Q: The target is molybdopterin-guanine dinucleotide biosynthesis protein B from Chloroflexota.

Target sequence: MNTPPIIAIVGRSGSGKTTFMEKLIPELKARGWRVGVIKHHGHTSPLDQPGKDTWRHAEAGADRVAIASSVELALFERLSRCPAPTEIVARFFTDMDIILAEGYRQSELPKIEICRAARSSELLCEPDELLAIMSDLRFPISVPQFDLEDVAGVADLIEARFLNSGSA

Starting minibinder: SKEEKLAAVLRELAAFLRREGVSEDDIERRLIRVAYNYRKALRENPGATVPELFEAGIRFAFVNLDPDIARKAKALVRRLARQ

A: All structures and outcomes here are computed predictions, untested by experiment.

Q: Do the binder mutations Ile32→His, Lys40→Gln and Phe60→Lys hurt or help binding?

A: They hurt badly in the prediction, leaving no reliable pose. In the parent, Ile32 rests on target Gly32, Lys40 forms a salt bridge with target Asp156, and Phe60 lies against target Trp33, Glu159, Leu163 and Asn164. Lysine may suit that partly greasy patch poorly, though any of these mutations could contribute.

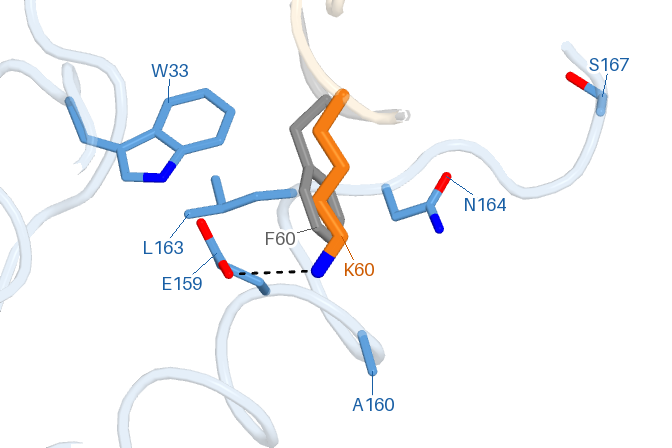
Phe60→Lys is shown near target Trp33, Glu159 and Leu163, with the old side chain gray, the new orange and target residues blue. In every panel, a dashed line is a polar contact in that particular model; some don't hold up in repeat predictions, and the text doesn't count them.

Q: Would Ile32→Lys and Arg59→Leu make the binder better?

A: Probably not; it looks worse. Lys32 still meets target Gly32, and Leu59 makes a backbone hydrogen bond to target Ser165, whereas Arg59 only grazes the target. These contacts don't explain the decline.

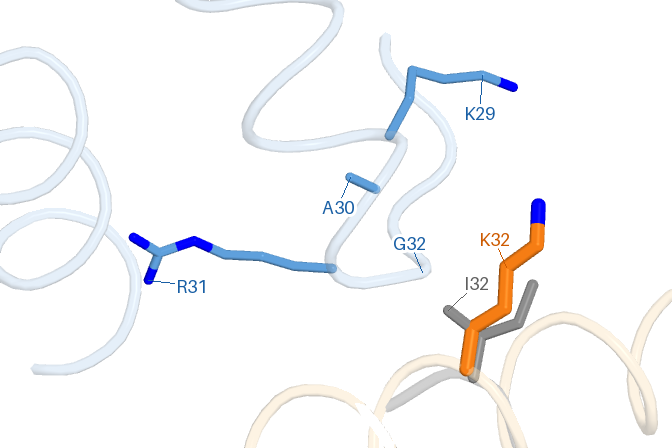
Ile32→Lys is shown beside target Arg31 and Gly32.

Q: Does binding rise after Arg29→Met and Tyr36→His?

A: No, it is predicted to fall sharply. Met29 keeps the contact with target Arg34 and removes a like-charge pairing. His36 still touches target Arg31 but lacks tyrosine's hydrogen bonds to it and to target Glu27, perhaps because its reach is shorter.

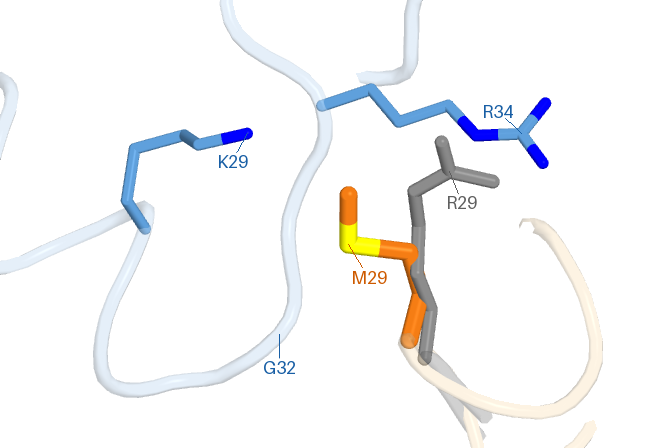
Arg29→Met is shown near target Gly32 and Arg34.

Q: Do Arg59→His, Lys74→Thr and Arg78→Asp hurt or help?

A: Neither, by the prediction, so the parent stays. Position 59 still only brushes the target, 74 loses a marginal contact, and 78 has no lasting contact either way. Binder Val63 picks up target Ser165, but the changes seem too peripheral to matter.

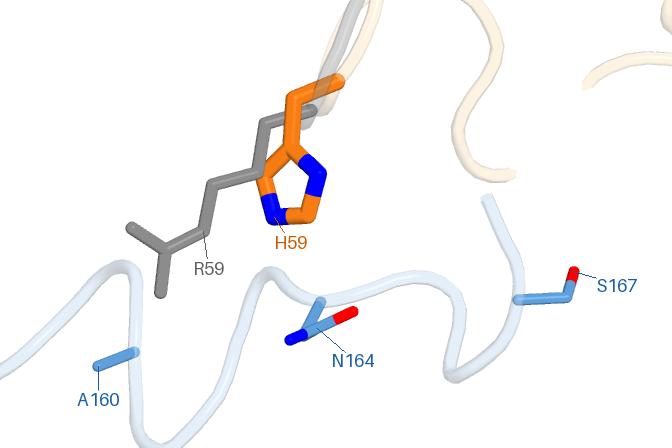
Arg59→His is shown near target Ala160 and Asn164.

Q: Would Asn37→Lys, Phe60→Tyr and Leu76→Phe improve the binder?

A: Probably, yes, and this design becomes the parent. Asn37 has no stable contact, whereas Lys37 forms a salt bridge with target Glu159, despite lying near the positive target Arg31. Binder Lys40 loses both its bridge to Asp156 and its own proximity to Arg31. Tyr60 preserves the aromatic packing, and position 76 stays off the interface. The new bridge may help, but its effect isn't isolated.

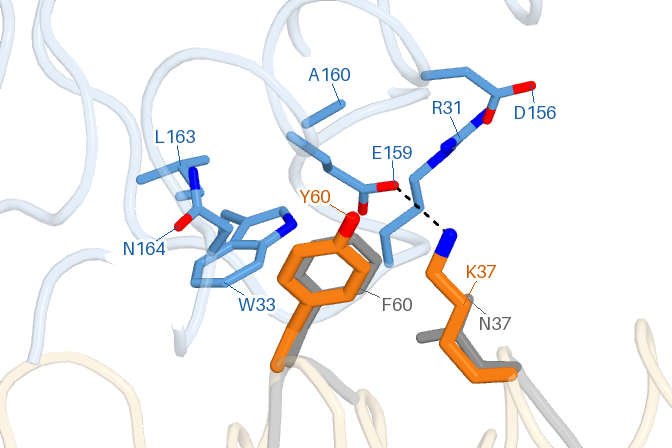
Phe60→Tyr and Asn37→Lys are shown with target Arg31, Trp33 and Glu159.

Q: Does binding rise with Arg29→Lys, Arg59→Glu and Tyr60→Asp?

A: No, predicted binding drops steeply, with no dependable pose. In the parent, Arg29 touches target Arg34 and Arg59 makes a backbone hydrogen bond to target Ser165. Asp60 is a likely problem, replacing the ring against target Trp33 and Leu163 with a negative charge near target Glu159.

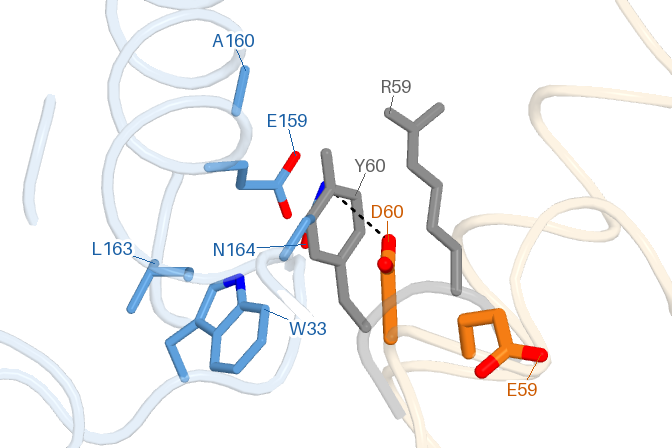
Tyr60→Asp and Arg59→Glu are shown near target Trp33, Glu159 and Asn164.

Q: Do Arg29→Glu, Ile32→Glu and Arg33→Met hurt or help?

A: They are predicted to hurt greatly, and the pose becomes uncertain. The parent's Arg33 packs against target Gly32 and Trp33, hydrogen bonds to the Gly32 backbone and forms a salt bridge with target Asp97. Methionine cannot replace those polar interactions, which may outweigh any attraction between Glu29 and target Arg34.

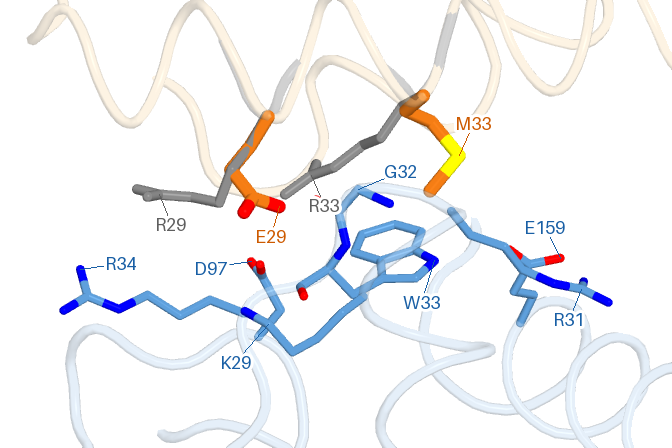
Arg33→Met and Arg29→Glu are overlaid on the parent's pose near target Gly32, Arg34 and Asp97.

Q: Would Tyr38→Phe and Arg59→Leu make a better binder?

A: Probably, yes; this is the new parent. Leu59 keeps a hydrogen bond to target Ser165 and adds a backbone-to-backbone one, while binder Lys74 also bonds to that serine. Position 38 stays clear of the target. Arg59→Leu also appears in an earlier, worse design, so its value may depend on the surrounding residues.

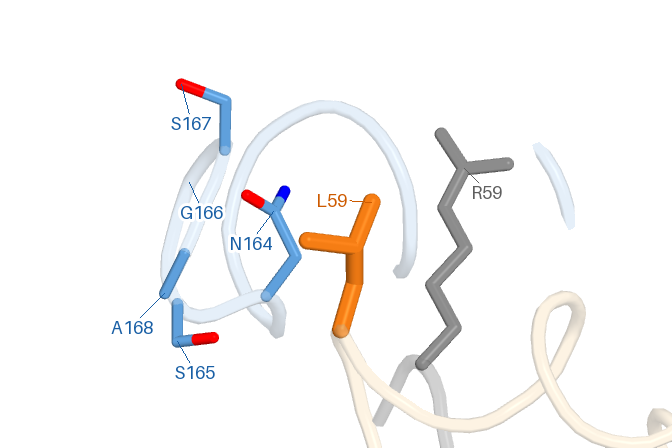
Arg59→Leu is shown beside target Asn164, Ser165 and Gly166.

Q: Does binding rise after Tyr60→Leu and Arg78→Lys?

A: No, it falls in the prediction. Leu60 retains target Trp33, Glu159 and Asn164 but loses Leu163. Since position 78 makes no lasting contact, the likelier cause is that leucine covers this patch less fully than a ring.

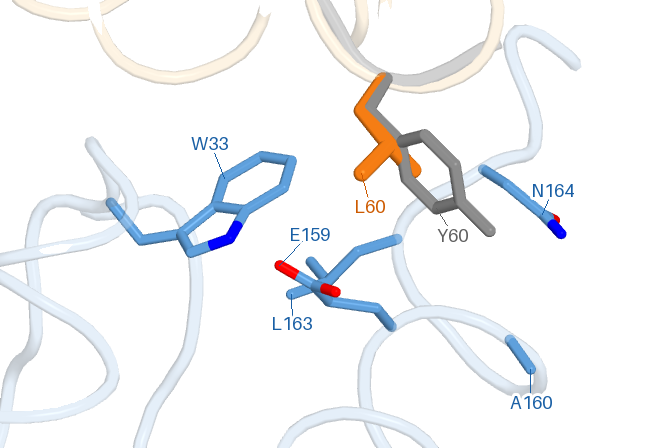
Tyr60→Leu is shown near target Trp33 and Leu163.

Q: Do Pro51→Ala, Leu59→Ala and Tyr60→Phe hurt or help?

A: Neither, as modelled, and the parent is kept. Phe60 touches the same residues as tyrosine, suggesting the hydroxyl is dispensable. Ala59 keeps the backbone-to-backbone bond with target Ser165 but loses the other bond to it. Binder Asn64 gains a hydrogen bond to target Asp97, and position 51 stays out of contact.

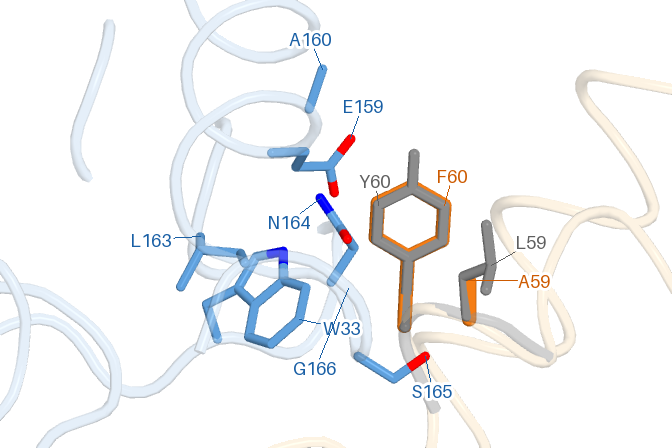
Tyr60→Phe and Leu59→Ala are shown with target Trp33, Leu163 and Ser165.

Q: Would Arg29→Glu and Leu59→Asp improve the binder?

A: Probably not; it looks far worse, with no trustworthy pose. Glu29 might be expected to suit target Arg34 better than arginine does, yet both designs carrying it lose their pose. Asp59 could also disturb the backbone pairing with target Ser165, so the cause is unresolved.

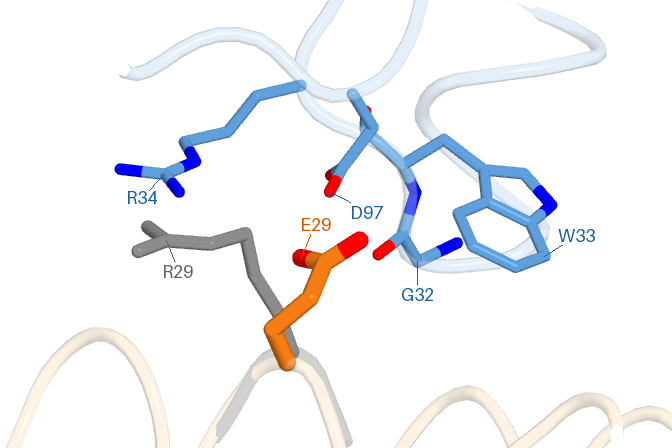
Arg29→Glu is overlaid on the parent's pose near target Gly32 and Arg34.

Q: Does binding rise with Tyr60→Trp, Val63→Thr and Lys74→Ile?

A: No, the prediction is a large fall. Trp60 keeps the packing and adds a hydrogen bond to the target's Glu159 backbone. Thr63 trades packing on target Asn164 for Leu163 and bonds to the backbone of Leu163 and Ser165, while Ile74 loses lysine's bond to Ser165. Binder Tyr36 also bonds to target Glu27. The contacts don't account for so large a drop.

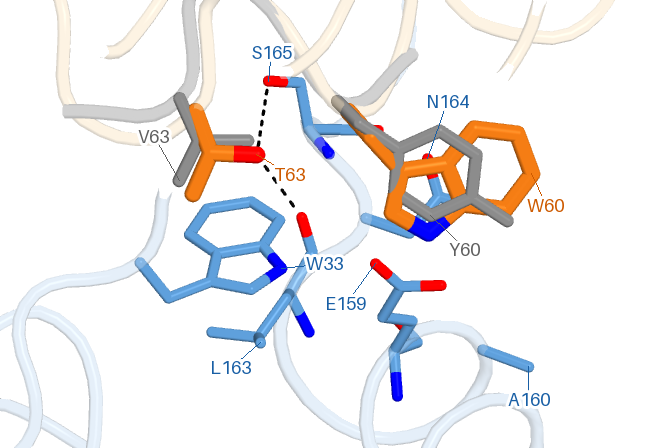
Tyr60→Trp and Val63→Thr are shown with target Trp33, Glu159, Leu163 and Ser165.

Q: Do Leu31→Ala and Ile32→Lys hurt or help?

A: They help, by the prediction, and both are carried forward. Lys32 keeps target Gly32 but gives up isoleucine's contact with target Arg31. Binder Arg29 now reaches Gly32, Arg33 pairs backbones with target Arg31, and Asn64 bonds to target Asp97. Ala31 makes no steady contact, but its smaller size may let the helix settle differently. Lys32 also occurs in a worse design, so it cannot simply take the credit.

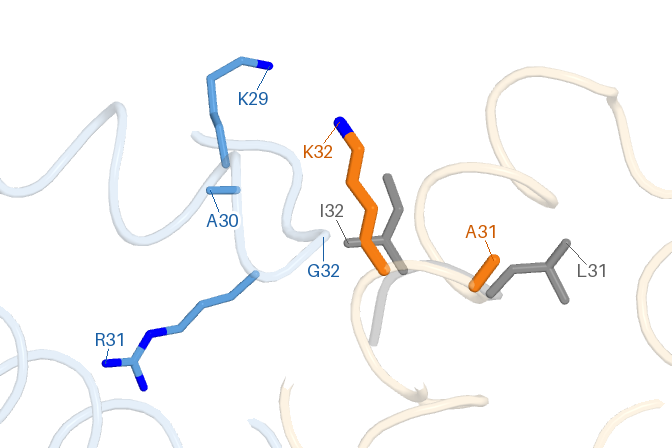
Ile32→Lys and Leu31→Ala are shown near target Ala30, Arg31 and Gly32.

Q: Would Lys32→Asp, Arg33→Glu and Lys40→Arg make the binder better?

A: Probably not; it looks much worse and has no convincing pose. Glu33 puts a negative charge where arginine pairs with target Asp97, plausibly turning attraction into repulsion. Asp32 adds another acid next door, while the replaced Lys40 only skims target Asp156.

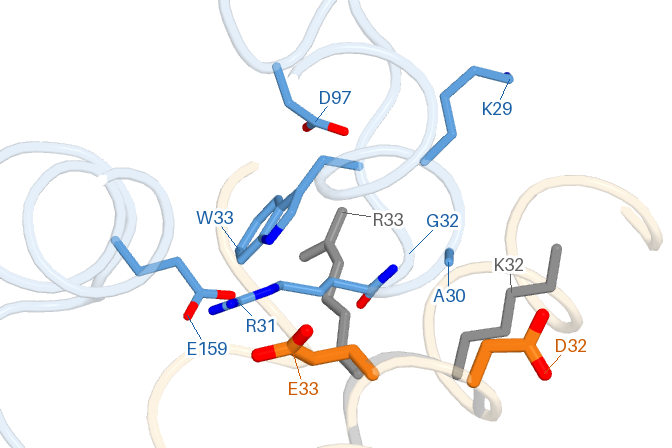
Arg33→Glu and Lys32→Asp are overlaid on the parent's pose near target Gly32, Trp33 and Asp97.

Q: Does binding rise after Arg33→Lys, Leu59→Trp and Asn64→His?

A: No, predicted binding falls heavily, without a reliable pose. Lysine keeps the charge but lacks arginine's broad hydrogen-bonding group for spanning target Gly32 and Asp97. Trp59 could crowd target Ser165, and His64 may lose asparagine's bond to Asp97.

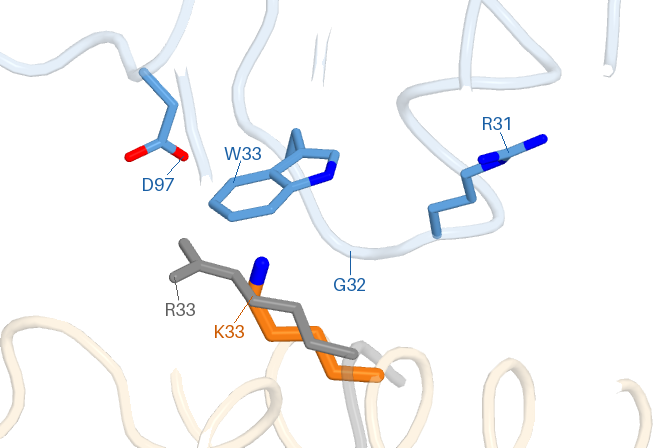
Arg33→Lys is shown near target Gly32, Trp33 and Asp97.

Q: Which design is best overall?

A: The one carrying Leu31→Ala, Ile32→Lys, Asn37→Lys, Tyr38→Phe, Arg59→Leu, Phe60→Tyr and Leu76→Phe. It is predicted to be far better than the start, with a confidently modelled interface.

Final sequence: SKEEKLAAVLRELAAFLRREGVSEDDIERRAKRVAYKFRKALRENPGATVPELFEAGILYAFVNLDPDIARKAKAFVRRLARQ

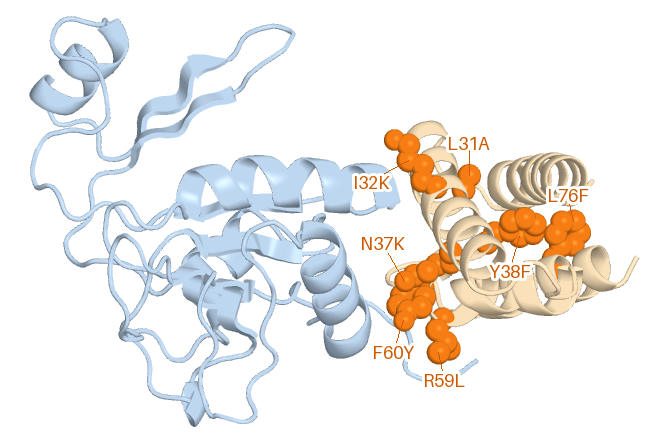
The final complex shows the target in pale blue, the binder in pale orange and the mutated side chains as orange spheres.

Q: What does this target want from a binder?

A: The predictions favor arginine at binder position 33, linking target Gly32, Trp33 and Asp97, and phenylalanine or tyrosine at 60, covering target Trp33 and Leu163 with Val63 alongside. Around these, they favor Arg29 against target Arg34, Tyr36 hydrogen bonding to target Arg31, and Lys37 pairing with target Glu159. Position 59 binds target Ser165 through its backbone and accommodates leucine or alanine, while Lys74 and Asn64 add hydrogen bonds to target Ser165 and Asp97, respectively.

They disfavor replacing Arg29 or Arg33, putting leucine, lysine or tryptophan at 60, and placing acids at 29, 32, 33, 59 or 60. Because every mutation comes with others, these preferences remain inferences.